Interviewer: A lone tyrosine sits on a helix at this site, among aliphatic side chains and a stretch of loop. The target is the bacterial ribonuclease VapC, and the binder is a nanobody, numbered sequentially rather than by an antibody scheme.

The target sequence is: MIVLDTNVISEIFRPAPEPRVVDWLASLTGDVAITSVTLAELLAGVRRLADGRRRDELNTRIDAALEPYRGGRAVLPFDDLAADRYADVLVSRENAGVPISTGVAQIAAICLSLGATCATRNVKDFVHTGVDLVDPWKINE

The starting nanobody is: QLQLVESGGGLVQAGGSMRLSCAASRNALVISMGWHRQAPGKQRELVAKIILALEIYADSVKGRFTISRDNTKNTVYLQMNSLKVEDTAVYYCAALVVGESREYWGQGTQVTVSS

A model of the two together, with the target as the first chain:
Amino acid sequence: MIVLDTNVISEIFRPAPEPRVVDWLASLTGDVAITSVTLAELLAGVRRLADGRRRDELNTRIDAALEPYRGGRAVLPFDDLAADRYADVLVSRENAGVPISTGVAQIAAICLSLGATCATRNVKDFVHTGVDLVDPWKINE
Amino acid sequence: QLQLVESGGGLVQAGGSMRLSCAASRNALVISMGWHRQAPGKQRELVAKIILALEIYADSVKGRFTISRDNTKNTVYLQMNSLKVEDTAVYYCAALVVGESREYWGQGTQVTVSS
Repeated sequence: MIVLDTNVISEIFRPAPEPRVVDWLASLTGDVAITSVTLAELLAGVRRLADGRRRDELNTRIDAALEPYRGGRAVLPFDDLAADRYADVLVSRENAGVPISTGVAQIAAICLSLGATCATRNVKDFVHTGVDLVDPWKINE
Repeated sequence: QLQLVESGGGLVQAGGSMRLSCAASRNALVISMGWHRQAPGKQRELVAKIILALEIYADSVKGRFTISRDNTKNTVYLQMNSLKVEDTAVYYCAALVVGESREYWGQGTQVTVSS
């Protein structure tokens, strides 16, 4: 299972997505999901935009893209198994002296609870979490 | 078992247009749907795919083919314009379903472009 972080799924909505990320997405043959944390970040990002056509158009595009996946198996919750992994992540980062944001820690915990790989551009945000990572911008490096 | 049923194939003259359809036999949450093709004596190649909101095209069809999806019917369409003899192939529908570790494939539909 591959879990797409916010920066990976946001690339899909750019006018000219990075070709390497597009090629990597095209190559996927297994389970793909996002977390409820990523969904919240996308929705919040749109809702911070000023009222107008740009906000409405982007909201419509995101809703249309994600509607088939909502309410089930493709939007992963932060559950009690993730809570166990979240505690491990917080203690590991505190012991390393490297603070972690709540959102990153929650995404890491969900991935760990399912043995999932996290696709992200921000590999450094996930150091010392134990999550398996792939950077679609650097897949051939 | 999920079945993918292709329709719309046949014979067309070069420069013409054709629309392929692919329907899933049951309601399933589909991560991606798309089209591949195989010409005689050649390897199967990607033609077009929709994954999430992203439309992906092979360079050989970019600007001529358009993929679209009707989420209410679990159906994907391939609009093929400005057809060339080189587009002659068996066209296969493929889908990746949420929670399943394999791609599903249709039986294919023949597209023949005559000069």

How do they meet?

Designer: CDR1 and CDR3 lie against that tyrosine, target Tyr69, and the loop around target Asp31, while CDR2 covers helical residues such as target Ile12, Val22 and Leu25. Every structure and effect here comes from computed models of the interface, not from measurement.

Interviewer: Leu54 in CDR2 rests on target Val22 and Leu25. What is the expected outcome of Leu54 to Phe, with the start as our reference?

Designer: Binding is likely impaired, and the mutant cannot be placed reliably. The ring may be too bulky for this helical surface.

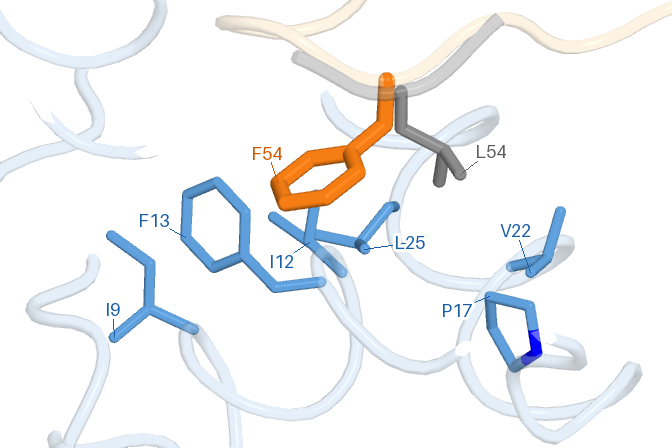
Leu54 to Phe laid onto the earlier pose near target Val22 and Leu25, with the old side chain gray, the new one orange and target residues blue. Here and below, any dashes link polar atoms that lie close in one sampled model; only those that persist from model to model count as bonds in the text.

Interviewer: Leu29 in CDR1 grazes target Pro68 and Arg73, and Gly99 in CDR3 makes a backbone hydrogen bond to target Asp31. Does Leu29 to Met with Gly99 to Leu weaken or strengthen binding?

Designer: The pair weakens predicted binding. No dependable pose emerges, and neither substitution can be singled out.

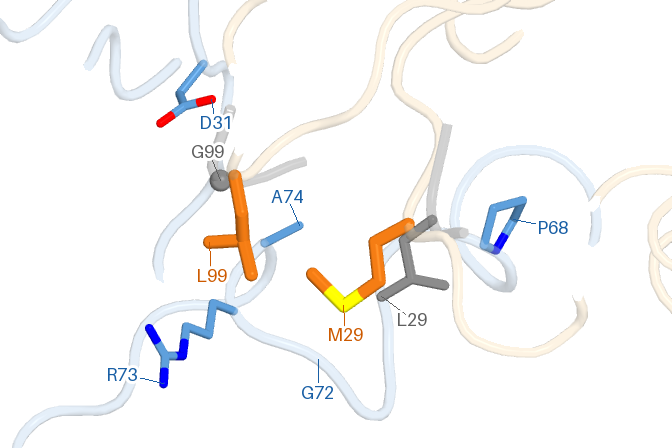
Leu29 to Met and Gly99 to Leu, with target Asp31, Pro68 and Arg73.

Interviewer: Glu103 in CDR3 only brushes target Thr29. What consequence does Glu103 to Asp have?

Designer: Binding is expected to become weaker, and the docking is uncertain. The charge is kept and the old contact is marginal, so the contacts don't explain the loss.

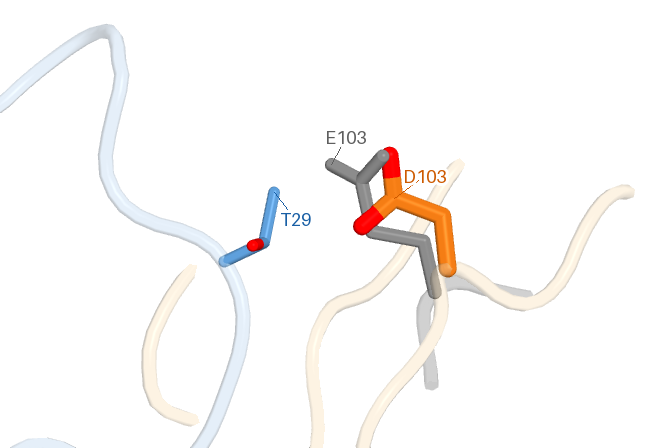
Glu103 to Asp beside target Thr29.

Interviewer: What should we expect from Gly99 to Asn alone, given the glycine's backbone bond to target Asp31?

Designer: Likely poorer binding than the reference, with no settled pose. Glycine may permit a backbone shape or close approach that a side chain hinders.

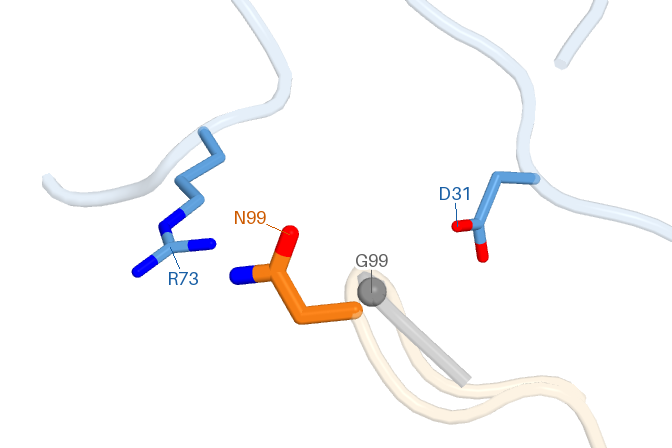
Gly99 to Asn, with target Asp31 and Arg73.

Interviewer: Ile31 in CDR1 lies against target Asp31 and Val32, and its backbone bonds to target Tyr69. Does Ile31 to Phe weaken or strengthen binding?

Designer: It strengthens modelled binding, and this mutant becomes the reference. The ring reaches target Leu4, Leu28 and Val32, and probably fills that hydrophobic patch better than isoleucine. Elsewhere, binder Leu29 settles on target Pro68 and binder Ile51 on target Ala26, while binder Asn71 leaves target Pro68 and binder Val98 leaves target Arg73.

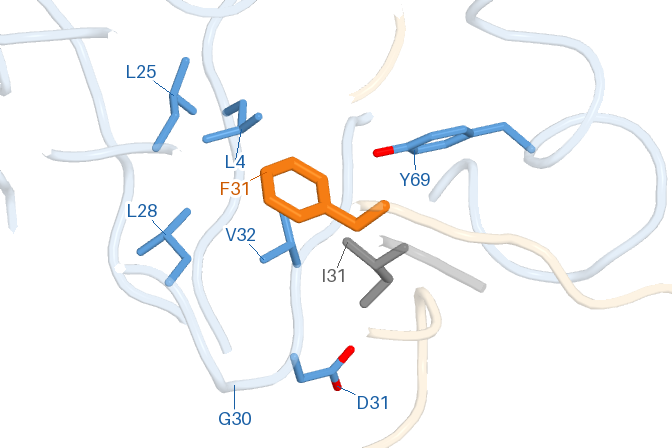
Ile31 to Phe among target Leu4, Leu28, Val32 and Tyr69.

Interviewer: In this reference, the neighbouring binder Val30 has no consistent target contact. What does Val30 to Ser do?

Designer: Predicted binding becomes stronger, so the serine is carried forward. Its backbone hydrogen bonds to target Tyr69, although binder Phe31 loses target Leu28. Since the bond comes from the main chain, the benefit may be indirect, through how the loop sits.

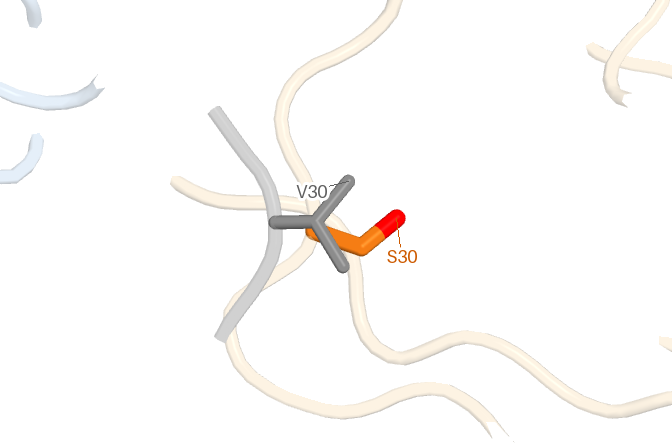
Val30 to Ser, with no target residue close enough to be drawn.

Interviewer: Binder Leu54 now rests on target Val22, and binder Gly99 still bonds to target Asp31. What is the expected outcome of Leu54 to Trp with Gly99 to Tyr?

Designer: Binding is likely to be severely impaired, and no reliable pose appears. Both positions have already fared worse with a larger residue, so crowding at either is plausible.

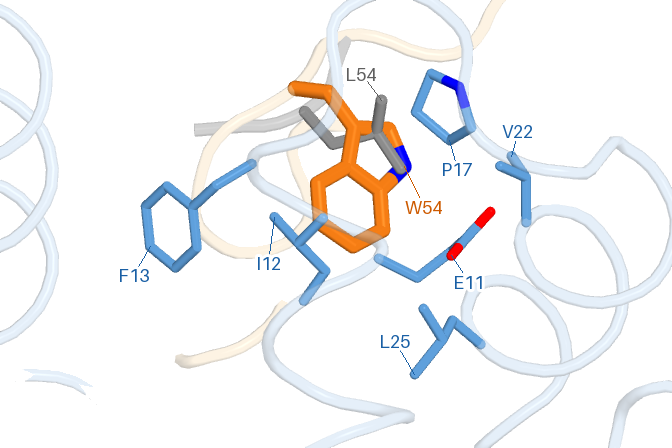
Leu54 to Trp laid onto the earlier pose, near target Ile12, Pro17 and Val22.

Interviewer: Ala53 in CDR2 sits against target Phe13. Is binding weaker or stronger with Ala53 to Gly?

Designer: Weaker, by prediction. The glycine only skims target Ala65, and binder Leu54 moves from target Val22 to Ile12. In this background, losing the methyl group may cost packing that the rearrangement doesn't repay.

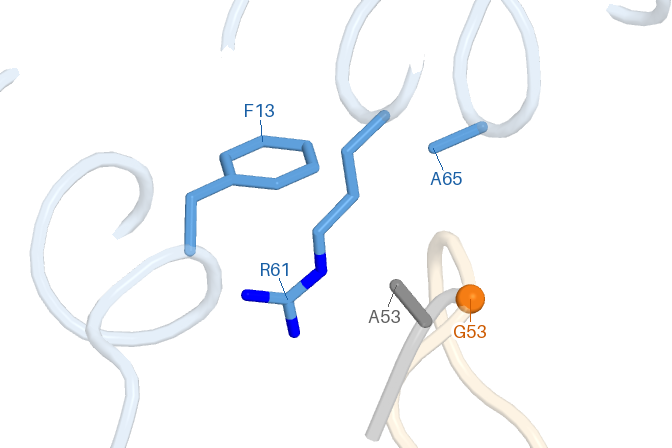
Ala53 to Gly, with target Phe13, Arg61 and Ala65.

Interviewer: Glu100 in CDR3 makes faint contact with target Asp31. What follows from Glu100 to Ser?

Designer: Computed binding becomes weaker. Serine lightly touches target Gly30 and Asp31. One might expect removing an acid near another acid to help, and these contacts don't show why it hurts.

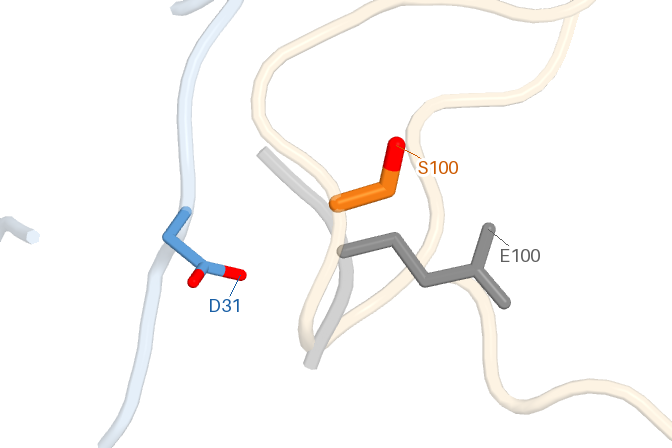
Glu100 to Ser beside target Asp31.

Interviewer: Binder Ser30 has its backbone bond to target Tyr69, and Val97 in CDR3 grazes target Asp31. How should Ser30 to Asp with Val97 to Tyr compare with the reference?

Designer: It likely binds far less well. Its placement is too uncertain to read contacts from, so the added charge, the added bulk or both could be responsible.

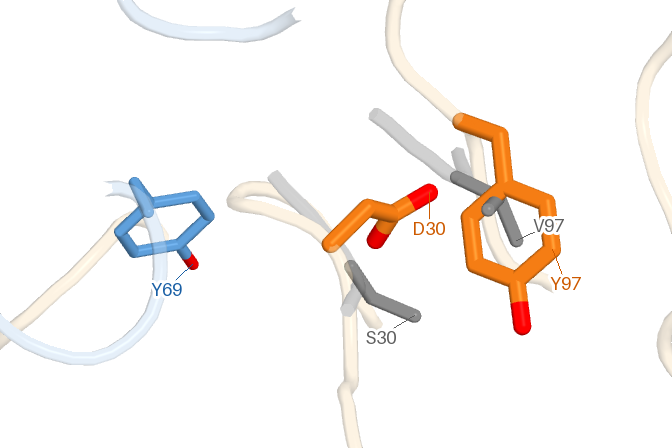
Ser30 to Asp and Val97 to Tyr laid onto the earlier pose, with target Tyr69.

Interviewer: Binder Leu29 now leans on target Pro68 and Tyr69. Does Leu29 to Ala weaken or strengthen binding?

Designer: It strengthens predicted binding and joins the reference. Alanine keeps only target Pro68, but binder Phe31 regains target Leu28. Binder Lys49 also packs against target Ala26, which binder Ile56 leaves. A smaller residue here may let the nearby ring seat better.

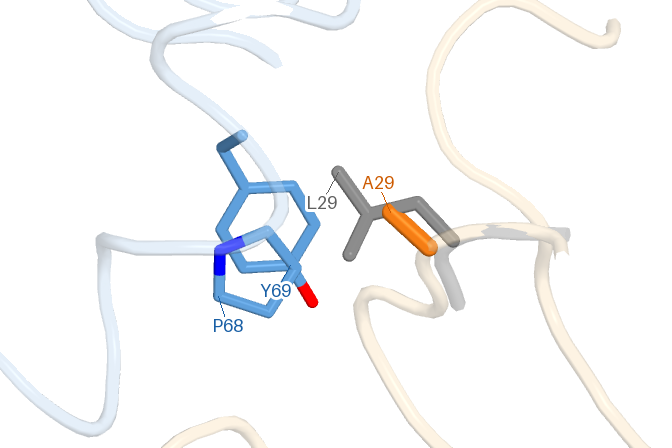
Leu29 to Ala against target Pro68 and Tyr69.

Interviewer: In CDR2, Ile51 covers target Leu25 and Ala26, and Ile56 covers target Val22. What consequence does Ile51 to Trp with Ile56 to Val have?

Designer: Binding is expected to become much weaker. The tryptophan reaches target Leu4, Ile12, Leu25 and Val32, while the valine scarcely meets target Val22. Binder Phe31 trades target Leu28 for Ala74, so the tryptophan may be intruding on its patch, though the shortened valine could also matter. Touching more residues need not mean fitting better.

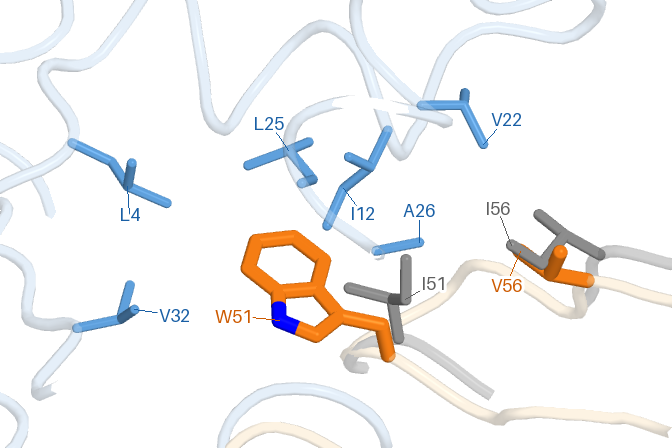
Ile51 to Trp and Ile56 to Val, with target Leu4, Ile12, Val22, Leu25 and Val32.

Interviewer: Binder Gly99 by now just brushes target Asp31. What is the expected outcome of Gly99 to Glu?

Designer: Binding is likely to be greatly impaired. The glutamate only grazes target Arg73, and binder Lys49 loses its packing on target Ala26. As with the other substitutions here, a side chain may disturb the loop, and an acid near target Asp31 could add repulsion.

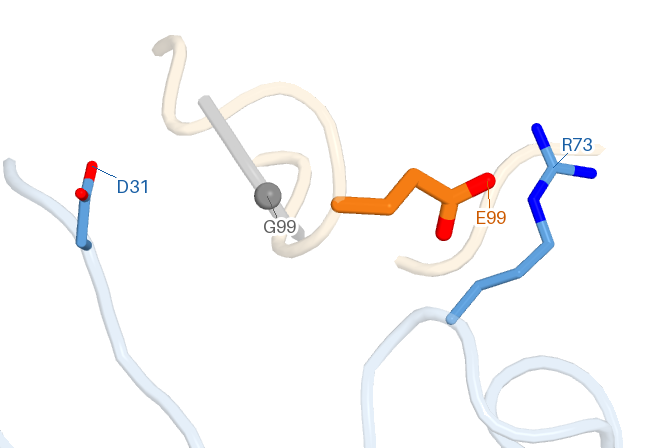
Gly99 to Glu, with target Asp31 and Arg73.

Interviewer: Leu96 in CDR3 lies along target Leu28, Thr29 and Gly30. Which way does Leu96 to Tyr move binding?

Designer: It sharply weakens modelled binding. Tyrosine keeps target Thr29 and Gly30 but not Leu28, and the pose shifts. Binder Ala29 loses target Pro68 and binder Val98 loses target Tyr69, although framework Asn71 gains a hydrogen bond to the backbone of target Ala64. The longer ring seems to lever the nanobody out of position.

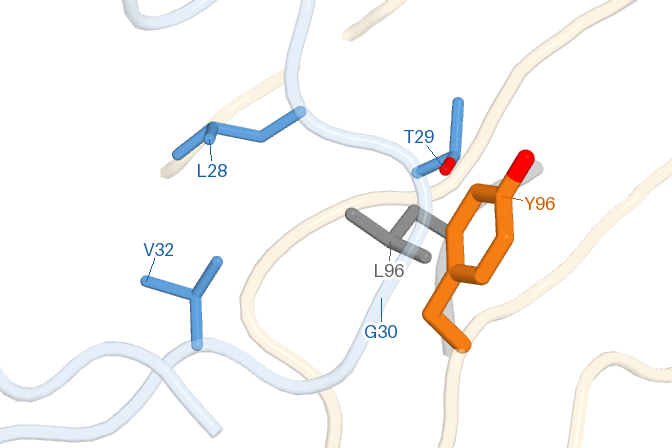
Leu96 to Tyr along target Leu28, Thr29, Gly30 and Val32.

Interviewer: Binder Ser30 has no lasting contact in this reference, while Val98 in CDR3 rests on target Tyr69. What does Ser30 to Pro with Val98 to Asn do?

Designer: Predicted binding becomes far weaker. The proline's backbone bonds to target Tyr69, and the asparagine bonds to the backbone of target Val32. Those bonds may not repay the lost hydrophobic cover on the tyrosine, or proline may strain CDR1. The pair can't be separated.

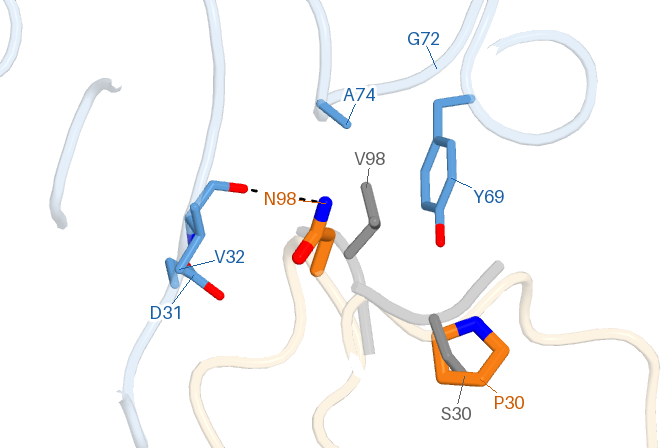
Val98 to Asn and Ser30 to Pro, with target Val32, Tyr69 and Ala74.

Interviewer: Binder Ile51 touches target Leu25 and Ala26, and binder Ala53 touches target Phe13. What should we expect from Ile51 to Val with Ala53 to Gly?

Designer: Binding is likely improved, and both substitutions enter the reference. Valine keeps target Ala26 and glycine has no stable contact, but their neighbours gain: binder Leu52 meets target Ile9, binder Leu54 meets target Ile12, and binder Ile56 meets target Ala26. The trimmed CDR2 may settle closer to the helices. Ala53 to Gly alone is unfavourable in an earlier background, so either its effect depends on context or the valine outweighs it.

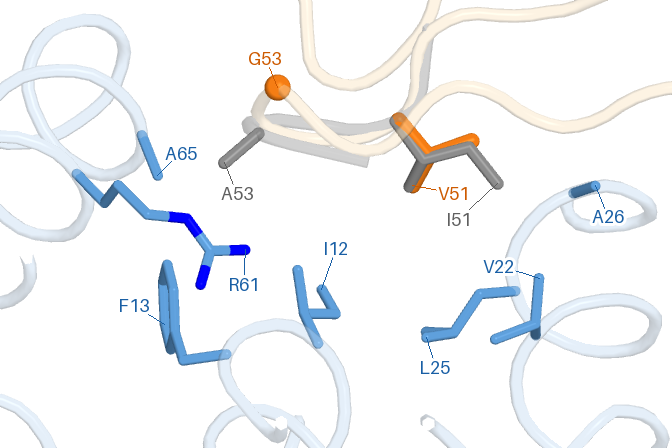
Ile51 to Val and Ala53 to Gly, with target Ile12, Phe13, Leu25 and Ala26.

Interviewer: Which design ranks highest overall?

Designer: That mutant, which is predicted to bind far better than the start, with a confidently modelled interface. It carries Leu29 to Ala, Val30 to Ser, Ile31 to Phe, Ile51 to Val and Ala53 to Gly.

Its sequence is: QLQLVESGGGLVQAGGSMRLSCAASRNAASFSMGWHRQAPGKQRELVAKIVLGLEIYADSVKGRFTISRDNTKNTVYLQMNSLKVEDTAVYYCAALVVGESREYWGQGTQVTVSS

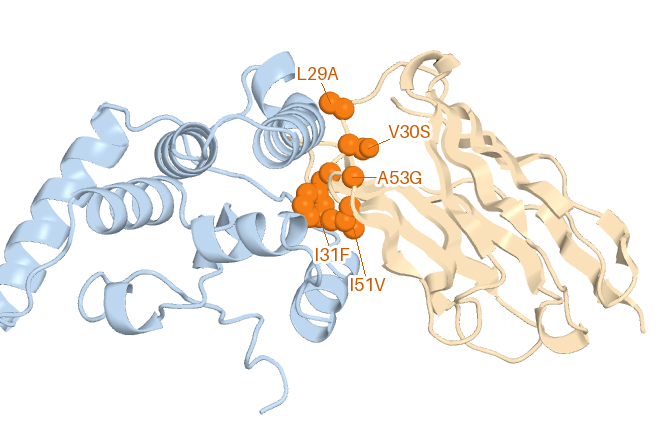
The whole final complex, with the target pale blue, the binder pale orange and side chains that differ from the start as orange spheres.

Interviewer: So what does this target want from a binder?

Designer: The predictions favour hydrophobic side chains of closely matched size. In CDR1, that means Phe31 against target Leu28 and Val32, with a small Ala29 on target Pro68 and serine between them. In CDR2, aliphatic Leu52, Leu54 and Ile56 cover the target helices from Ile9 to Ala26, alongside the compact pair Val51 and Gly53, while binder Lys49 bonds to the backbone of target Ala26. In CDR3, Leu96 lies on target Thr29 and Gly30, and Val98 on target Pro68 and Tyr69.

They also favour keeping binder Gly99, Glu100 and Glu103, despite their sparse contacts. They argue against aromatic rings at binder positions 54 and 96 and, less certainly because the evidence comes from paired substitutions, against tryptophan at 51 or a polar residue at 98.